How an antibody Fv meets a DUF4258 domain, one mutant at a time

The starting design is an antibody Fv, a heavy and a light variable domain paired together, modelled against the DUF4258 domain-containing protein. The effect of each sequence change is inferred from how a structure prediction model rates the interface, so structures and outcomes alike are computed, not measured. Whether any of these designs really binds is unknown.

Target sequence: MEHDEESIIKNTRFRAHALQRMFQRRIQKDAVYQILVSGEVLEEYPDDLPYPSRLIMGWHEGRPLHVVAAFDSAERKEIVITVYEPDPNKWDLGLRRRRR
Starting design: VH: EVQLVESGGGLVQPGGSLRLSCAASGFSFEYYSIHWVRQAPGKGLEWVASIIAKFGSTYYADSVKGRFTISADTSKNTAYLQMNSLRAEDTAVYYCARFSRRRSGYLKSYWGQGTLVTVSS VL: DIQMTQSPSSLSASVGDRVTITCRASQSIYDNLAWYQQKPGKAPKLLIYSADTLESGVPSRFSGSRSGTDFTLTISSLQPEDFATYYCQQYLDFSPLTFGQGTKVEIK

This is the structural model for those sequences.
């Protein structure tokens, strides 16, 4: 089921480290919400604890951004773990695949 | 159903000001990006500005930065474009639009009917 | 900023003709491309999104395709109601959101 902007904005929490990274790198919350709504899932981490998570990519103001978010299925909430601009030395295929 | 209705266009002299309104209905306005897109006579479409009212986030095309201000009043479900220091090249039909992309790649695209701004001596 | 270069700027065609319009993106936008139809005095109408997916209610004579950063709108058999101006739009990045310059399709 796809989420719209209203649903994502109402049902997303940010971990403190994600907020700290966003502040340091001048990444706005609206960029993260747009990526949660319409971003491309690059990797899934089904064994992550306490909740499964995934890596999602999107673009905002000409910046490629990666968002790692967990999903609490019981509460139907997204939990933003980290946000960063991918390093092209660590990512290829247009910043979508980890380099080996 | 989503509806967007523009108003406030008219004739104005160079250097003058106008305020355009975009009245929205059929959705919870404050959570969605609202865009202004203009079209000069006989010319193509040009994005001008956007706002997400919930966050107060605003974005502008370089051609209008410092002259135009986008804002919103969520109690009225209305976005505004305050246009100052108007120039002849600002003459256009101004559309209010909502664009939303979904994860599947589906694009939701809603447009108003447009309002004409003419900047002429 | 992502630039969209659209061609031709205009073309003349007859009812029944096959019409092809192209857009090129200045960088990869993947499938984040839409095509719009605009008639005089009207707002643009979405025809195609995701490069090749028809919007609901759009006739099957319209189709879209992508090869790398090159995108094509095709009208397989032009109808009288298809005389209009067509625009491509990239939506990878909404800040800025950019459009092609447009292609006017006129009666020959």
């Amino acid at each position: 089921m796809e989420h719209d902007e209203e649903s994502i904005i109402k049902n997303t929490r940010f971990r403190a480290h994600a907020l700290q990274r966003m502040f340091q790198r001048r990444i706005q919350k609206d960029a993260v919400y747009q990526i949660l709504v319409s971003g491309e899932v690059l990797e899934e981490y089904p064994d992550d604890l306490p909740y499964p998570s995934r890596l999602i990519m999107g673009w905002h103001e000409g910046r490629p951004l990666h968002v790692v978010a967990a999903f609490d299925s019981a509460e139907r909430k997204e939990i933003v773990i980290t946000v960063y601009e991918p390093d092209p030395n660590k990512w290829d295929l247009g910043l979508r695949r980890r380099r080996r | 159903e989503v509806q967007l209705v523009e108003s406030g266009g008219g004739l104005v002299q160079p250097g003058g000001s106008l305020r355009l309104s975009c009245a929205a209905s059929g959705f919870s306005f404050e959570y969605y990006s609202i865009h202004w897109v203009r079209q000069a006579p006989g010319k193509g479409l040009e994005w001008v500005a956007s706002i997400i009212a919930k966050f107060g986030s605003t974005y502008y095309a370089d051609s209008v930065k410092g002259r135009f201000t986008i804002s919103a009043d969520t109690s009225k479900n209305t976005a505004y474009l305050q246009m100052n220091s108007l120039r002849a090249e600002d003459t256009a039909v101004y559309y209010c639009a909502r664009f939303s992309r979904r994860r599947s790649g589906y694009l939701k695209s809603y447009w108003g009917q447009g309002t004409l701004v003419t900047v002429s001596s | 900023d992502i630039q969209m270069t659209q061609s031709p700027s205009s073309l003349s065609a007859s009812v029944g003709d096959r019409v092809t319009i192209t857009c090129r993106a200045s960088q990869s936008i993947y499938d984040n491309l839409a095509w719009y139809q605009q008639k005089p005095g009207k707002a643009p109408k979405l025809l195609i999104y995701s490069a090749d997916t028809l919007e609901s209610g759009v006739p099957s004579r319209f189709s879209g395709s992508r090869s790398g950063t090159d995108f094509t709108l095709t009208i397989s058999s032009l109808q009288p109601e298809d005389f209009a101006t067509y625009y491509c739009q990239q939506y990878l990045d909404f800040s800025p959101l950019t459009f092609g310059q447009g292609t006017k399709v006129e009666i020959k």

Residues are numbered sequentially along each chain, not by an antibody scheme. In the starting model, the heavy chain covers the target's first helix and much of its second. Heavy Tyr31 and Tyr32 in CDR-H1 lie against the acidic start of the first helix, around the target's Glu5 and Glu6. CDR-H2 reaches the target's Asp30 through Ile52, Phe55, Ser57 and Tyr59. In CDR-H3, heavy Arg102 forms a salt bridge with the target's Glu5, while heavy Arg103 bonds to the backbone near the end of the second helix. The light chain takes the other side, with Leu92 and Asp93 by the target's Trp59 and His60, Ser95 on Glu61 and Tyr30 on Arg96. Each mutant below is compared with the best design so far, called the reference.

What happens if CDR-H2 and CDR-H3 change together, as heavy Lys54Tyr/heavy Arg101Asp/heavy Leu107Tyr? The mutant is far less likely to bind, by the model, so the reference stays. Before the change, heavy Arg101 hydrogen-bonds to the backbone of the target's Ser38 and rests against that residue. Lys54 only grazes the target's Ile9, and Leu107 has no steady contact. The mutant gives no reliable pose, so its new contacts cannot be read. Swapping a positive side chain for a negative one at 101 may cost the Ser38 contact, but the three mutations are not separated.

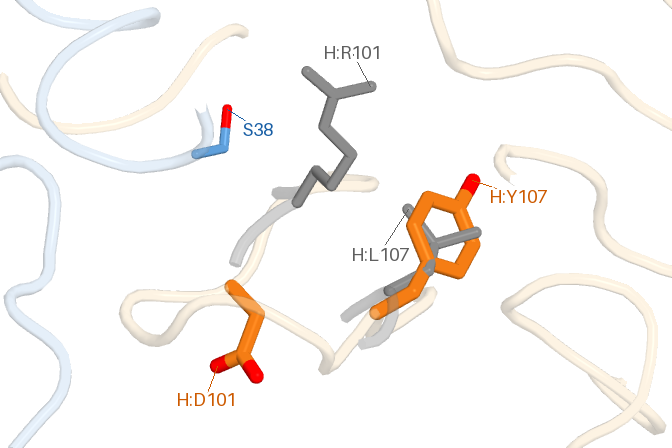
Close-up of heavy Arg101Asp and heavy Leu107Tyr with the target's Ser38; the old side chains are gray, the new ones orange and the target blue. In every panel, a dashed line is a polar contact in that particular model; the discussion ignores those that don't recur across predictions.

How does CDR-H3 respond to heavy Arg102Lys/heavy Ser104Tyr? Computed binding goes down sharply, and neither mutation is kept. In the reference, heavy Arg102 pairs with the target's Glu5 and lies on Asp4, while the backbone of heavy Ser104 hydrogen-bonds to Glu2. Lysine keeps the positive charge, so charge alone does not account for the drop. The bulk of tyrosine at 104 may be part of it, but the model offers no trustworthy placement to check.

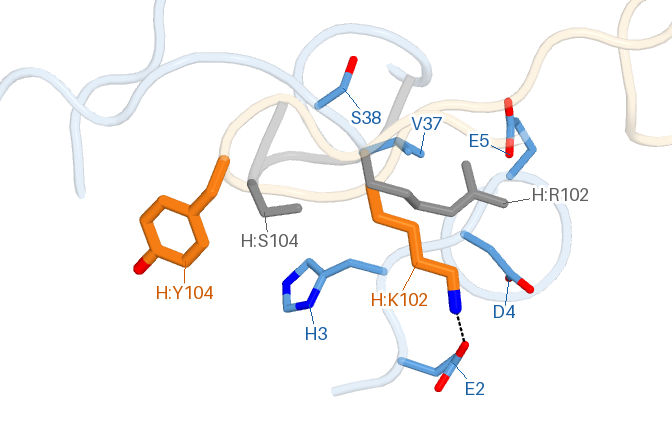
Close-up of heavy Arg102Lys and heavy Ser104Tyr, with the target's Glu2, His3, Asp4, Glu5, Val37 and Ser38.

What if both chains change, as heavy Arg101Phe/light Tyr30Phe/light Ser95Pro? The modelled interaction gets stronger, and all three mutations enter the reference. Heavy Phe101 gives up the hydrogen bond to Ser38 and now makes only light contact with the target's Glu5, Val37 and Ser38. Light Phe30 stays on Arg96, as the tyrosine did. Light Pro95 touches His60 as well as Glu61 and adds a backbone-to-backbone hydrogen bond with Glu61. Nearby, light Phe94 gains contact with Gln34, while heavy Ser100 loses its hydrogen bond to Glu5 and heavy Tyr59 its bond to His60. The broader light-chain contact may outweigh these losses, though no single mutation can claim the gain.

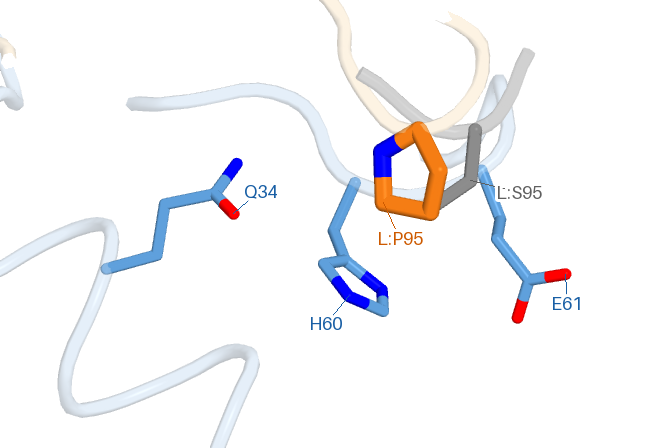
Close-up of light Ser95Pro with the target's Gln34, His60 and Glu61.

Now CDR-H1 and CDR-L3 change at once: what does heavy Ser28Lys/light Phe94Asn/light Pro95His do? Predicted binding is much weaker, and the reference is unchanged. Heavy Ser28 hydrogen-bonds to the target's Glu6, light Phe94 lies on Gln34 and also bonds to it through its backbone, and light Pro95 covers His60 and Glu61. A lysine near Glu6 looks sensible on charge. Replacing phenylalanine with small, polar asparagine probably removes useful surface at Gln34, but with no dependable pose this remains a guess.

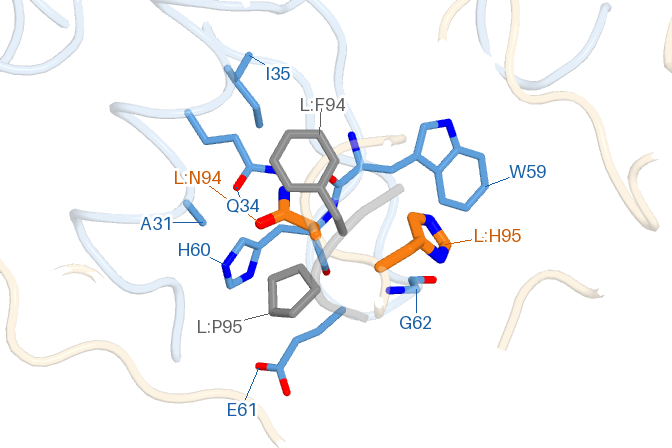
Close-up of light Phe94Asn and light Pro95His, with the target's Ala31, Gln34, Ile35, Trp59, His60, Glu61 and Gly62.

Can CDR-H2 take heavy Lys54Arg/heavy Tyr59Gly? The pair is predicted to be very harmful and is dropped. Lys54 to arginine is a mild swap at a residue that hardly meets Ile9. Heavy Tyr59 does far more: it hydrogen-bonds to the target's Gln28 and Asp30 and lies against His60 and Glu61. Glycine has no side chain to do any of this, which is the likelier source of the loss, although the mutant's own contacts are not resolved.

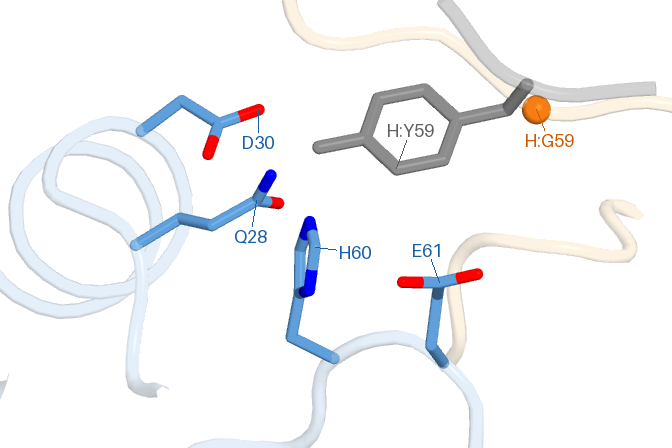
Close-up of heavy Tyr59Gly with the target's Gln28, Asp30, His60 and Glu61.

What do larger aromatic groups bring in heavy Arg103Phe/light Gln27Phe/light Leu92Tyr? By the model, this mutant is far less likely to bind, and the reference holds. Heavy Arg103 hydrogen-bonds through its side chain to the backbone of the target's Met1, Leu36 and Gly39, and pairs backbone to backbone with Val37. Light Leu92 sits on Trp59, which light Gln27 only brushes. Phenylalanine cannot replace arginine's side-chain hydrogen bonds, a plausible reason for the fall, but the light-chain mutations may contribute too.

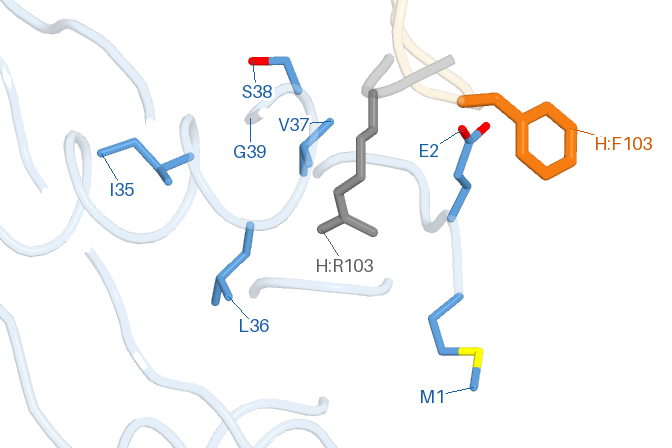
Close-up of heavy Arg103Phe, with the target's Met1, Glu2, Ile35, Leu36, Val37, Ser38 and Gly39.

What does a single hydroxyl group do in light Phe94Tyr? It is predicted to be helpful, and light Tyr94 joins the reference. The residue keeps its contact with the target's Gln34 and its backbone hydrogen bond there, and gains a hydrogen bond to Ser38. Heavy Tyr59 also regains its bond to His60. Since this is the only mutation, the gain belongs to it, and the added polar group probably explains it.

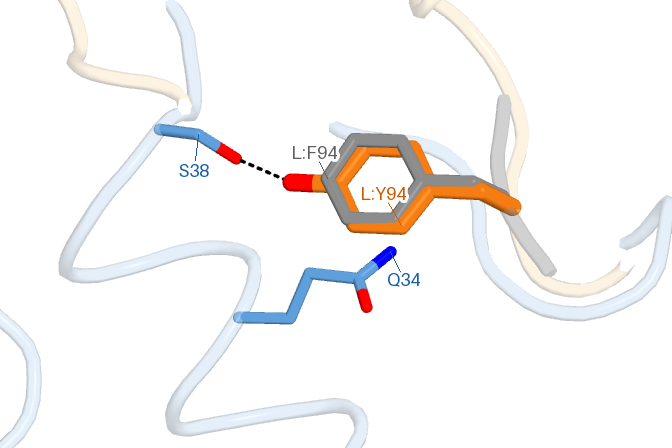
Close-up of light Phe94Tyr with the target's Gln34 and Ser38.

How does the heavy chain fare with heavy Ser28Asp/heavy Lys54Tyr? Computed binding goes up, and both mutations are carried forward. Heavy Tyr54 now lies on the target's Ile9, where lysine had little contact, and neighbouring Phe55 reaches Lys29. Heavy Asp28 is harder to understand: it loses the serine's hydrogen bond to Glu6 and puts a second negative charge close by. The extra aromatic surface at 54 may drive the gain, but the two mutations are never tested apart.

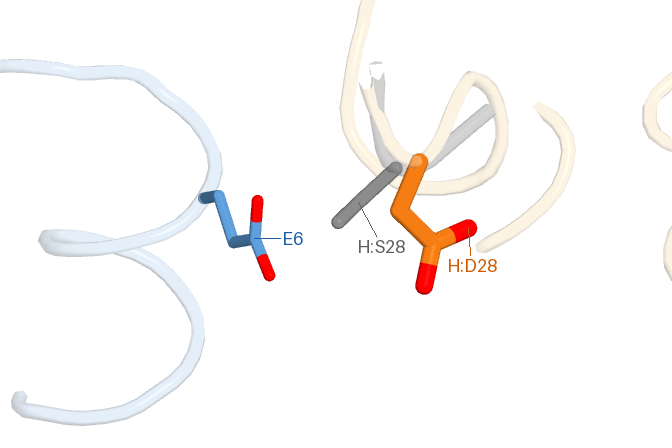
Close-up of heavy Ser28Asp with the target's Glu6.

Could three neighbours in CDR-H3 change as heavy Ser100Tyr/heavy Phe101Val/heavy Arg102Gln? The modelled interaction gets far weaker, so none is kept. Heavy Ser100 and Phe101 make only slight contact with the target, whereas heavy Arg102 holds the salt bridge with Glu5. Glutamine is neutral and cannot form that bridge, which may explain much of the drop. The mutant has no clear pose to confirm it.

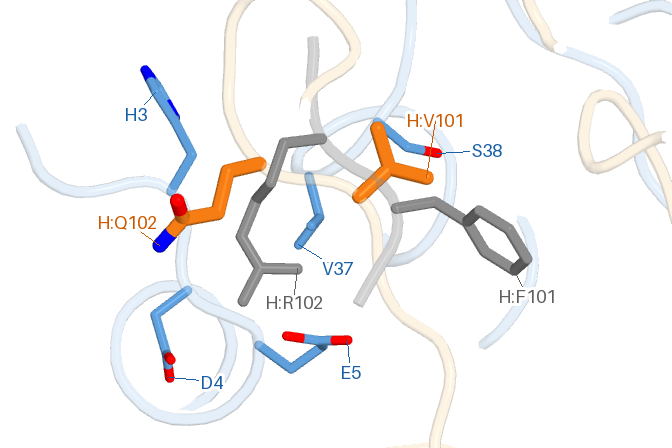
Close-up of heavy Phe101Val and heavy Arg102Gln, with the target's His3, Asp4, Glu5, Val37 and Ser38.

Does an aromatic ring matter on the light chain's edge, in light Phe30Leu? The mutation is predicted to be harmless, with binding about the same, and the reference keeps phenylalanine. Either side chain rests on the target's Arg96. A greasy residue of moderate size seems to be enough here.

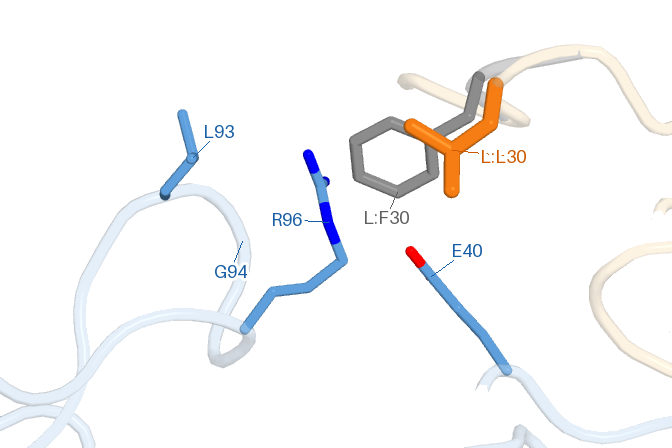
Close-up of light Phe30Leu, with the target's Glu40, Leu93, Gly94 and Arg96.

What about the same kind of swap in CDR-H1, heavy Tyr31Leu? This time predicted binding is much weaker, and the tyrosine stays. Leucine still touches the target's Glu6 and Ile9 but loses Lys10, and neighbouring heavy Tyr32 loses its hydrogen bond to Asp4. Heavy Asp28 gains a salt bridge with Lys10, which does not make up the difference. As the only mutation, it carries the loss itself; the smaller, non-aromatic side chain probably covers this surface less well.

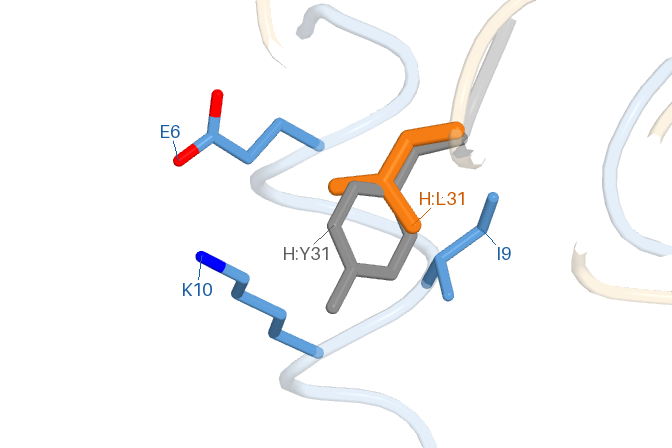
Close-up of heavy Tyr31Leu with the target's Glu6, Ile9 and Lys10.

What follows from heavy Asp28Arg/heavy Arg102Asn/light Leu92Phe? The mutant is predicted to be very harmful, and the reference stands. Arginine at 28 would replace a negative charge that sits near Glu6, yet any benefit there does not rescue the whole. Asparagine at 102 cannot keep the salt bridge with Glu5, a likely cost. Light Leu92 rests on Trp59, and the effect of phenylalanine there cannot be singled out.

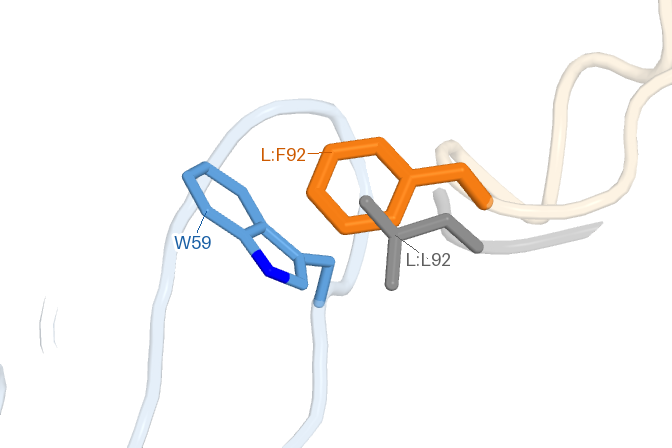
Close-up of light Leu92Phe with the target's Trp59.

If leucine returns at 31 with a partner, as heavy Tyr31Leu/heavy Phe101Ile, what changes? Computed binding again falls steeply, and both are left out. Tyr31Leu alone already brings a large loss, so it probably accounts for much of this one. Heavy Phe101 only skims Val37 and Ser38, and whether isoleucine adds harm is unclear without a settled pose.

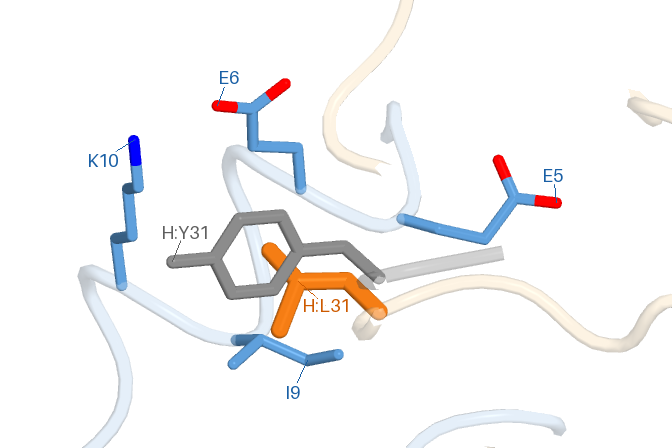
Close-up of heavy Tyr31Leu with the target's Glu5, Glu6, Ile9 and Lys10.

What becomes of heavy Tyr32Glu/heavy Arg103Leu? By the model, binding is far less likely, and neither is adopted. Heavy Tyr32 hydrogen-bonds to Asp4 and lies on Glu5 and Glu6, so a glutamate there would probably meet repulsion from three acidic residues. Leucine at 103 also lacks the polar group that bonds to the backbone of Leu36. Both seem costly, but their shares are unknown.

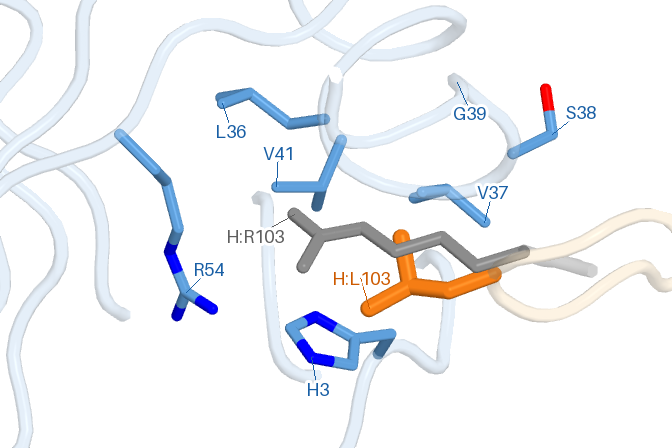
Close-up of heavy Arg103Leu, with the target's His3, Leu36, Val37, Ser38, Gly39, Val41 and Arg54.

Two conservative swaps come next: how does heavy Arg102Lys/light Tyr94Phe do? Predicted binding is weaker, though not drastically, and the reference is kept. Heavy Lys102 loses the salt bridge with Glu5 and only brushes Val37 and Ser38. Light Phe94 keeps Gln34 but loses the hydrogen bond to Ser38. Light Phe94 also did worse than tyrosine by itself, so it probably contributes, and the lost salt bridge may too.

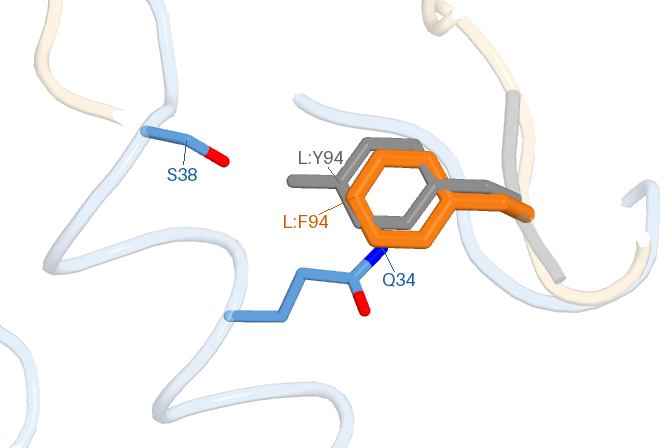
Close-up of light Tyr94Phe with the target's Gln34 and Ser38.

Finally, what does heavy Asp28Leu/heavy Ser100Asp/heavy Arg103Thr bring? The modelled interaction becomes much weaker, and all three are set aside. Threonine is shorter than arginine and probably cannot make the same contacts with His3, Ser38, Val41 and the backbone of Leu36. Aspartate at 100 would also put a negative charge near Glu5. The contacts in the mutant are not resolved, so the blame stays shared.

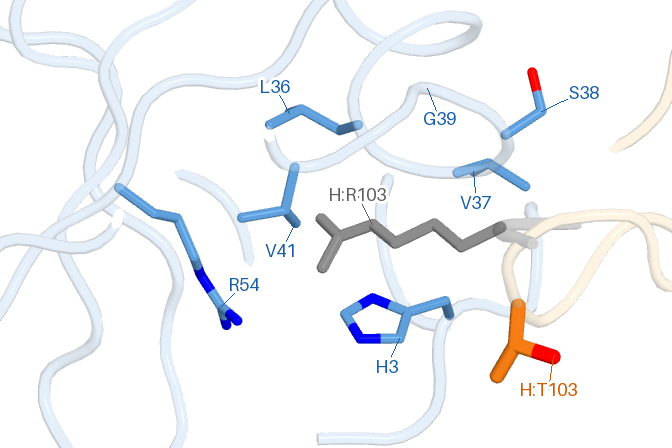
Close-up of heavy Arg103Thr, with the target's His3, Leu36, Val37, Ser38, Gly39, Val41 and Arg54.

The overall best is therefore the reference set by heavy Ser28Asp/heavy Lys54Tyr, which also carries heavy Arg101Phe, light Tyr30Phe, light Ser95Pro and light Phe94Tyr. Its predicted binding is far stronger than that of the starting design.

Final design: VH: EVQLVESGGGLVQPGGSLRLSCAASGFDFEYYSIHWVRQAPGKGLEWVASIIAYFGSTYYADSVKGRFTISADTSKNTAYLQMNSLRAEDTAVYYCARFSFRRSGYLKSYWGQGTLVTVSS VL: DIQMTQSPSSLSASVGDRVTITCRASQSIFDNLAWYQQKPGKAPKLLIYSADTLESGVPSRFSGSRSGTDFTLTISSLQPEDFATYYCQQYLDYPPLTFGQGTKVEIK

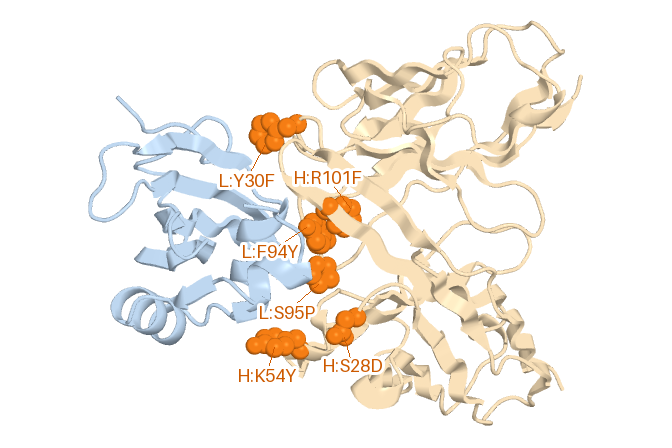
The whole final complex, with the target pale blue, the binder pale orange and the side chains that differ from the start as orange spheres.

What does this target want from a binder? The predictions favor aromatic side chains on the heavy chain over the first helix. Tyr31 has the firmest support, since leucine alone is costly there. Tyr32 is best kept away from negative charge, given the acidic residues around it, and Tyr54 looks useful against Ile9. Tyr59 seems to need its side chain for Gln28, Asp30 and His60. In CDR-H3, arginine is favored at 102, facing Glu5, and at 103, along the end of the second helix. Every replacement tried at either position accompanies a loss, though always alongside other mutations. On the light chain, tyrosine at 94 is clearly preferred to phenylalanine because it adds Ser38 to the Gln34 contact. Proline at 95 suits His60 and Glu61, and position 30 accepts phenylalanine or leucine against Arg96. Leu92 is a sensible residue to keep on Trp59. Heavy position 28 remains a puzzle: aspartate sits in the best design despite lying near Glu6, and its own effect is unknown. What to avoid, then, is trimming the tyrosines, giving up the two arginines, or placing new negative charge against the target's acidic first helix without testing it alone.